Mutating an antibody Fv against an acetolactate synthase subunit

The target is the small regulatory subunit of acetolactate synthase isozyme II from Hahella.

Target sequence: MNAKPHPQTIFECKISSQPGALERVMRVVRVRGFQVEDLRLQRLPDGYEAQLTVSGSRPPETLLRQLQKLLDVKGLKALNQPTQTSTPELACA

Starting Fv, numbered sequentially along each chain: VH: QVQLVQSGAEVKKPGSSVKVSCKASGGTLIGSNIHWVRQAPGQGLEWMGIIIPGLGITYYNQRFKGRVTITADESTSTAYMELSSLRSEDTAVYYCARENLESGETKSMDVWGQGTLVTVSS VL: DIVMTQTPLSLSVTPGQPASISCRSSQSLDLLDDDRDLHWYLQKPGQSPQLLIYEISNRFSGVPDRFSGSGSGTDFTLKISRVEAEDVGVYYCMQDNDSPITFGQGTKLEIK

This is the structural model for those sequences.
């Protein structure tokens, strides 16, 4: 294998207990061209607390935008900074 | 119905900075991502970046080489775009645009501000 | 960056006649069968852009049914079955498949 490792994005979220919720999250990851490197789930009374590590050659912004739109997903938070295109210094909120 | 109202036109000297505001009325920024897009006179649309308030992150078009800063103030439902080290080619109308986060269907940039003309001249 | 190329850049149409605008991307916008990362905007004279078609073929709320979109891969089309006076303006395609988001260069529609 002569390709360099792709950057990793680590994020967490809460996933609802609705049937198929986890599968929909994983499908969005796959459709956006990312590979799941690690998945940690903790069952809660009303769903799951999840942490995902994904890798891919594309900027993760498109993935994060699509995950934001799922009814099944709440509290989405990036745990490492996604690849930035224009700001080498701290971006202010 | 959400509306985006932008700050007024500005005239700036090269090397200075401009900060354009975009206030959401009839809603809040929490349920939206805010994009910034500019249009030079007689030219097409150029995407500058996005703020994703729910994630607390921003992404910028590398074309601007760190000259753009996008922020939001949830207490006033206002987003801001600051462009520094202004050049004459930065003369453009600057738009903010909302990306709606309603479930099940995604509509890119469905509500746009009225635009803010920024003129950079000596 | 994904380059979006529109043809024609300008078109002059008699009212009631059809119009067709092509948009071609420099890379396939199909990651998988579900990818729908192509959208159309209209900027009427003196106005901000407005969303017409999202995700290739879905009309945004309030957009008349004479507007339709189609395409896949690198080749996409906006059609207006019968052009009306309020349709004048500049039409842009836009991709959000990859960052940065990019627009086509625009197609100006005029009435003859």
């Amino acid at each position: 294998m002569n390709a360099k490792p792709h950057p990793q994005t680590i994020f967490e979220c809460k996933i609802s207990s609705q049937p198929g919720a986890l599968e929909r999250v994983m499908r969005v990851v796959r459709v956006r061209g990312f590979q799941v490197e690690d998945l940690r789930l903790q069952r809660l009374p009303d769903g799951y607390e999840a942490q995902l590590t994904v890798s891919g050659s594309r900027p993760p912004e498109t993935l994060l935008r699509q995950l934001q739109k799922l009814l099944d997903v709440k509290g989405l938070k990036a745990l490492n900074q996604p690849t930035q295109t224009s700001t080498p210094e701290l971006a202010c909120a | 119905q959400v509306q985006l109202v932008q700050s007024g036109a500005e005239v700036k000297k090269p090397g200075s900075s401009v900060k354009v505001s975009c206030k959401a009325s009839g809603g809040t920024l929490i349920g939206s991502n805010i994009h910034w897009v500019r249009q030079a006179p007689g030219q097409g649309l150029e995407w500058m970046g996005i703020i994703i308030p729910g994630l607390g992150i921003t992404y910028y078009n590398q074309r601007f080489k760190g000259r753009v800063t996008i922020t939001a103030d949830e207490s006033t439902s206002t987003a801001y775009m600051e462009l520094s080290s202004l050049r004459s080619e930065d003369t453009a109308v600057y738009y903010c645009a909302r990306e709606n986060l309603e479930s099940g269907e995604t509509k890119s940039m469905d509500v746009w501000g009225q635009g803010t003309l920024v003129t950079v001249s000596s | 960056d994904i380059v979006m190329t529109q043809t024609p850049l300008s078109l002059s149409v008699t009212p009631g006649q059809p119009a067709s605008i092509s948009c071609r991307s420099s890379q396939s916008l199909d990651l998988l069968d579900d990818d729908r990362d192509l959208h159309w905007y209209l900027q009427k004279p003196g106005q901000s852009p407005q969303l017409l078609i999202y995700e290739i073929s879905n009309r945004f709320s309030g957009v008349p049914d004479r507007f339709s979109g189609s395409g896949s891969g690198t080749d996409f089309t906006l059609k207006i079955s019968r052009v009306e006076a309020e349709d004048v303006g500049v039409y842009y395609c836009m991709q959000d498949n990859d960052s940065p988001i990019t627009f086509g260069q625009g197609t100006k529609l005029e009435i003859k």

All structures and binding effects here are model predictions, and experiments might show something different.

The first candidate is light-chain S99K, at a serine that rests against target P59 and hydrogen-bonds to E61. After this mutation, the binder is predicted to show a large loss in affinity relative to the start. No reliable bound structure emerges; the site may be too tight for a long lysine. The starting Fv remains the working design.

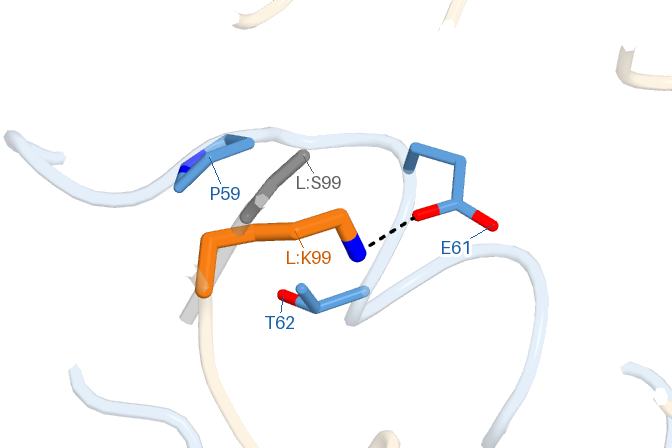
Light-chain S99K beside target P59, E61 and T62, with the old side chain gray, the new one orange and target residues blue. These views use one predicted model apiece and draw its polar contacts as dashes; the text follows the consensus of the predictions, so the two can differ.

Light-chain L32D replaces a leucine lying against target R30 and V31. The predicted verdict is a gain. Aspartate keeps the V31 contact and forms a salt bridge with R27, suggesting that an acid suits this arginine-rich helix. Elsewhere, heavy-chain I57 comes to rest on target A78. The mutation enters the working design.

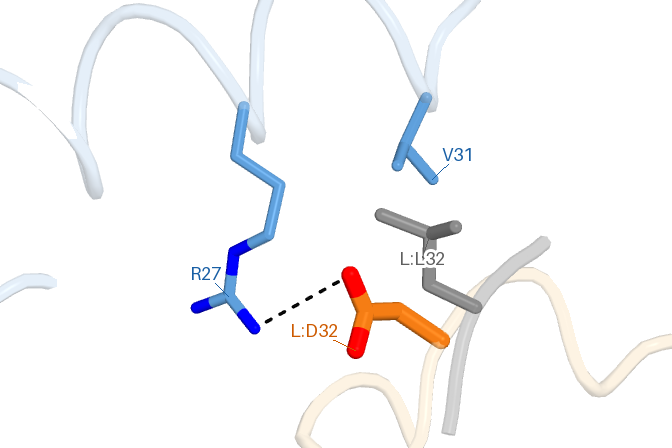
Light-chain L32D with target R27 and V31, the old binder overlaid on the new pose.

Heavy-chain Y59D comes with light-chain D37Q. The tyrosine contacts target P60 and E61, while the aspartate pairs with target R32 and hydrogen-bonds to Q66. Together, the mutations sharply lower predicted affinity and are dropped. No dependable pose results; losing the aromatic packing, the salt bridge or both could be responsible.

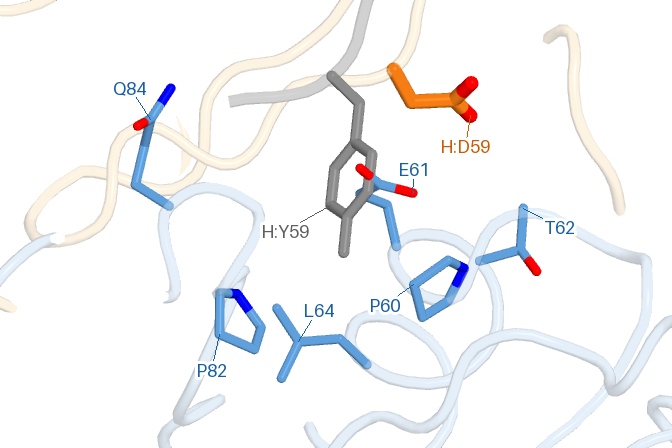
Heavy-chain Y59D near target P60, E61, L64 and P82.

Next, heavy-chain G104P alters a glycine that grazes target L71, and light-chain D32E lengthens the acid contacting target R27 and V31. Predicted affinity stays about level, and neither is kept. Proline makes no lasting contact, while glutamate retains V31 and bridges to R30. Either arginine may therefore serve as the acid's partner.

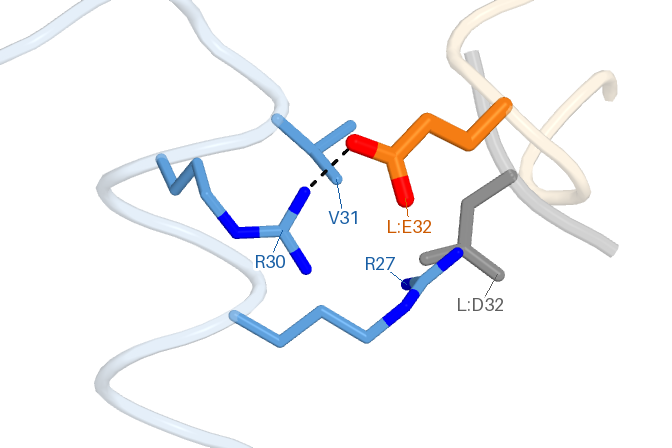
Light-chain D32E with target R27, R30 and V31.

Heavy-chain I52L and G54R lie in CDR-H2, where the isoleucine brushes target R65 and Q68 and the glycine brushes L76. This candidate shows a computed gain in affinity and becomes the working design. Leucine only skims target L64, R65 and Q68, and arginine has no stable partner, so direct contacts do not explain the gain. The pose shifts: heavy-chain S108 gains a hydrogen bond to target R65, while heavy-chain Y60 loses its backbone bond to target Q84.

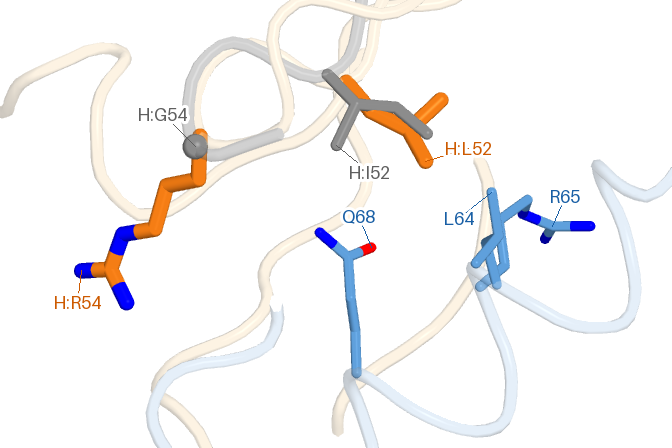
Heavy-chain I52L and G54R with target L64, R65 and Q68.

Heavy-chain T58Q changes a CDR-H2 residue with no persistent target contact. After it, the binder is expected to roughly match the working design in affinity. Glutamine just reaches target Q81, probably too lightly to matter, and threonine stays.

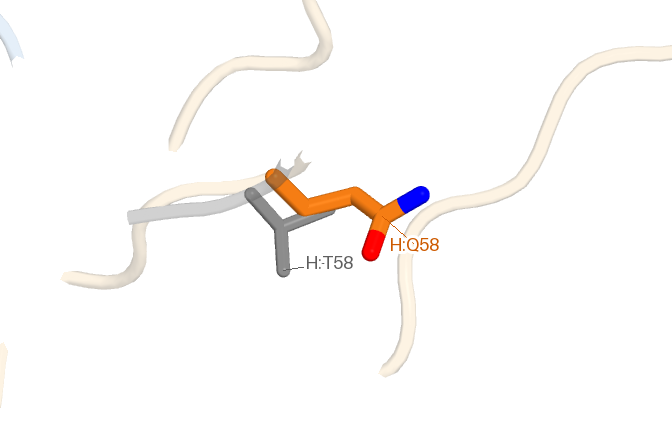
Heavy-chain T58Q, with no target residue near enough to draw.

Heavy-chain L52I and T58P change the leucine skimming target L64, R65 and Q68 and that same threonine. The predicted verdict is a large loss, and both are discarded. Isoleucine grazes target L64 and Q68, and proline has no regular partner. The pose moves, breaking the links from heavy-chain E99 to target K69 and from heavy-chain S108 to target R65. Proline may distort the CDR-H2 backbone, though its effect cannot be separated from the reversion's.

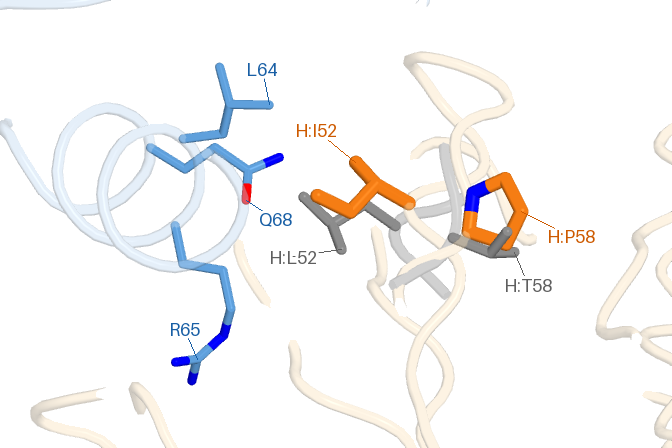
Heavy-chain L52I and T58P with target L64, R65 and Q68.

Heavy-chain E99G removes the CDR-H3 glutamate that forms salt bridges with target R65 and K69. This mutation greatly lowers predicted affinity, so glutamate stays. Glycine holds neither residue, and the binder shifts. Since the mutation stands alone, the loss belongs to this position, most likely through the missing charge pairing, though added loop flexibility could contribute.

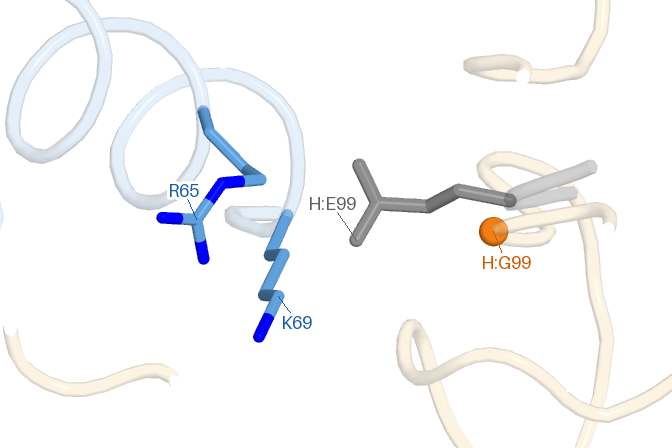
Heavy-chain E99G with target R65 and K69.

Heavy-chain N33Q and I57Y enlarge an asparagine hydrogen-bonded to target Q68 and an isoleucine resting on A78. Predicted affinity sinks far below that of the working design, which is retained. Glutamine keeps the Q68 bond and adds one to the target R65 backbone, while tyrosine lies against target E61, L64, Q81 and P82. These richer contacts do not explain the loss. Perhaps the extra bulk forces the accompanying pose shift, which breaks the bond from heavy-chain S108 to target R65.

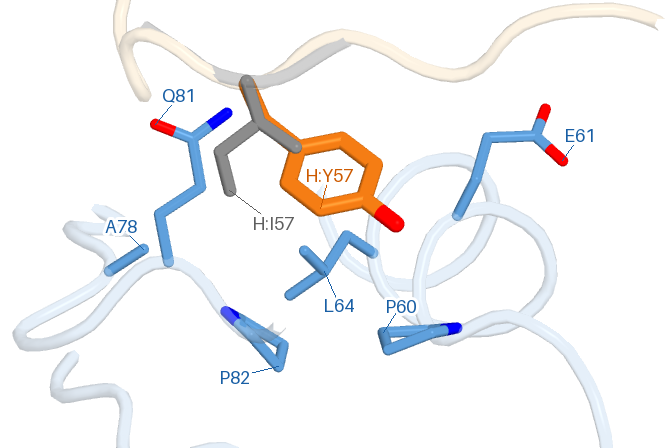
Heavy-chain I57Y with target E61, L64, A78, Q81 and P82.

Heavy-chain T106V and S108F make CDR-H3 more hydrophobic, replacing a threonine against target K69 and the serine bonded to R65. The candidate shows essentially no change in computed affinity and is set aside. Valine loses steady contact and phenylalanine only grazes K69, while heavy-chain Y59 and Y60 pick up target Q84. The old contacts may be dispensable, or the new ones may compensate.

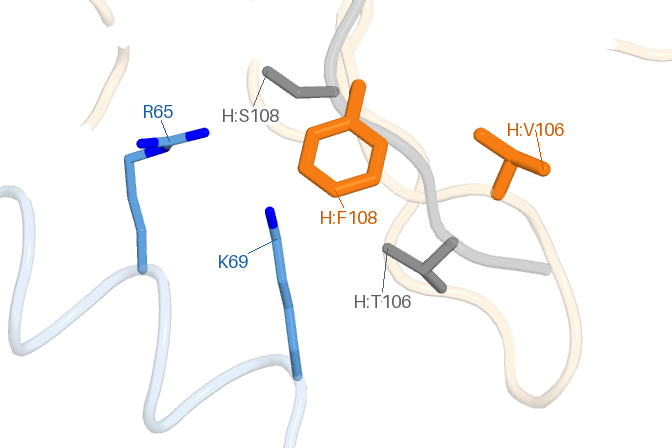
Heavy-chain T106V and S108F with target R65 and K69.

Heavy-chain H35Y and Y59L replace a histidine brushing target R65 and the tyrosine covering P60, E61 and L64. After these mutations, the binder is predicted to lose much affinity, and neither is kept. The new tyrosine still only brushes R65, and leucine contacts target P59 and E61. In the shifted pose, light-chain S99 loses its bond to target E61. Both replacements of heavy-chain Y59 fare badly, hinting that its ring matters, but each has a companion mutation.

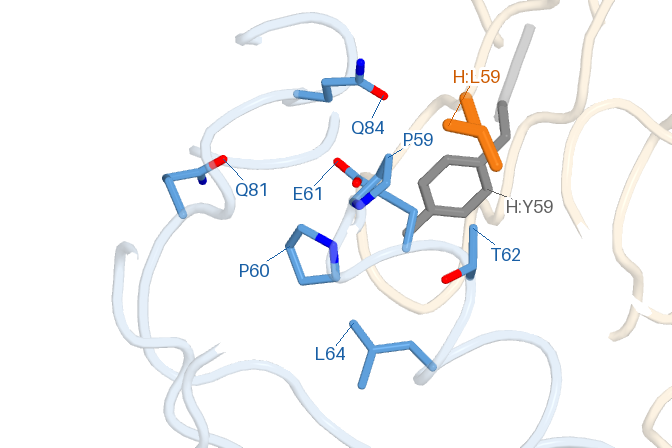
Heavy-chain Y59L with target P59, P60, E61 and L64.

Heavy-chain I50L and E99R change an isoleucine against target E61 and R65 and the glutamate paired with R65 and K69. The predicted verdict is a large loss, leaving the working design unchanged. No convincing pose is found. Arginine would plausibly repel the target's basic residues, consistent with the glycine result, although I50L may also contribute.

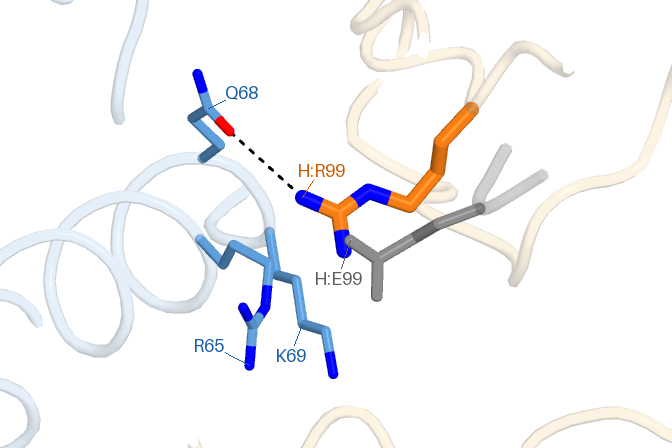
Heavy-chain E99R with target R65, Q68 and K69.

Light-chain D34E extends a CDR-L1 aspartate that scarcely reaches target R27. It leaves predicted affinity about unchanged and is not adopted. Glutamate forms a salt bridge with R27, but heavy-chain E99 loses its bridge to target K69, so the effects may cancel.

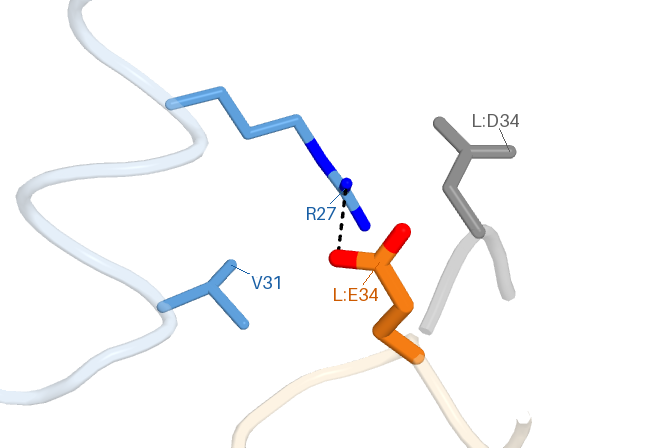
Light-chain D34E with target R27 and V31, the old binder overlaid on the new pose.

Light-chain L31D and N97L replace a leucine against target V31 and R32 and an asparagine lightly touching R32, R58 and T62. Predicted affinity falls below that of the working design, and both are dropped. The new leucine settles on target R58, but aspartate finds no stable partner. Lost hydrophobic packing may be the cost; an acid near arginines does not guarantee a salt bridge.

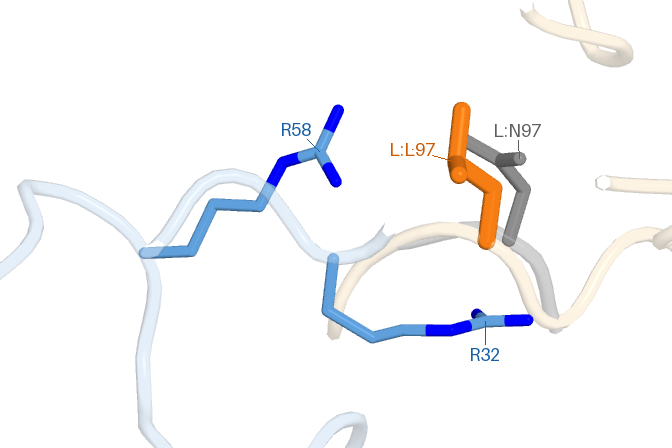
Light-chain N97L with target R32 and R58.

Heavy-chain I57H and L101N replace hydrophobic residues touching target A78 and Q68, respectively. The candidate shows a computed gain in affinity, and both are kept. Histidine contacts target L64, A78 and Q81 and hydrogen-bonds to the N80 backbone, while asparagine stays against Q68. The backbones of heavy-chain T58, Y60 and G104 gain hydrogen bonds to target Q81, Q84 and K69, respectively. A compact polar ring may fit position 57 better than isoleucine or the larger tyrosine, but neither ring is tested alone.

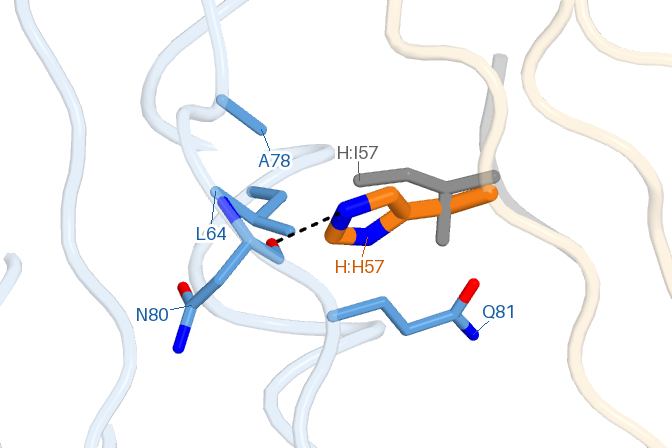
Heavy-chain I57H with target L64, A78, N80 and Q81.

The best design overall carries light-chain L32D and heavy-chain I52L, G54R, I57H and L101N. It is predicted to bind far better than the start, with moderate confidence in the modelled interface.

Final Fv: VH: QVQLVQSGAEVKKPGSSVKVSCKASGGTLIGSNIHWVRQAPGQGLEWMGIILPRLGHTYYNQRFKGRVTITADESTSTAYMELSSLRSEDTAVYYCARENNESGETKSMDVWGQGTLVTVSS VL: DIVMTQTPLSLSVTPGQPASISCRSSQSLDLDDDDRDLHWYLQKPGQSPQLLIYEISNRFSGVPDRFSGSGSGTDFTLKISRVEAEDVGVYYCMQDNDSPITFGQGTKLEIK

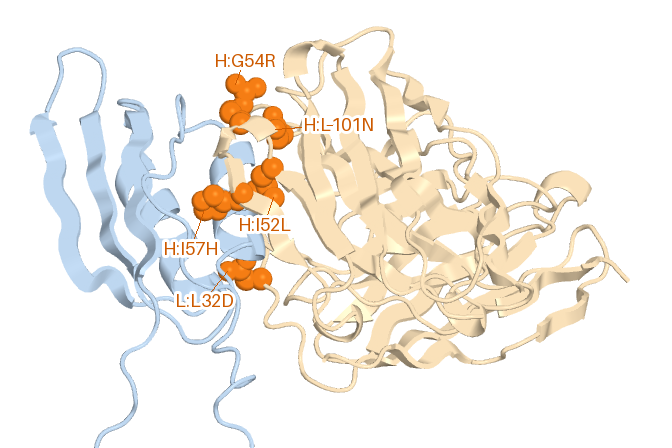
The final complex, with the target pale blue, the binder pale orange and side chains that differ from the start as orange spheres.

The predictions favor a binder that meets this target's basic residues with acids. The clearest cases are heavy-chain E99 against target R65 and K69, and aspartate or glutamate at light-chain position 32 near target R27 or R30. In the final model, light-chain D35 and D37 also pair with target R32, light-chain D96 with target R65, and light-chain D98 with target R58.

Around these charges, the predictions favor a small serine at light-chain position 99 beside target E61. Less certainly, because the evidence comes from paired mutations, they favor light-chain L31, heavy-chain N33 bonded to target Q68, aromatic heavy-chain Y59 over target P60 and E61, and heavy-chain H57 along the target loop from A78 to Q81. They argue against removing or reversing the charge of heavy-chain E99, placing lysine at light-chain position 99 and, tentatively, placing proline at heavy-chain position 58 or adding bulk that gains local contacts while displacing the rest of the interface.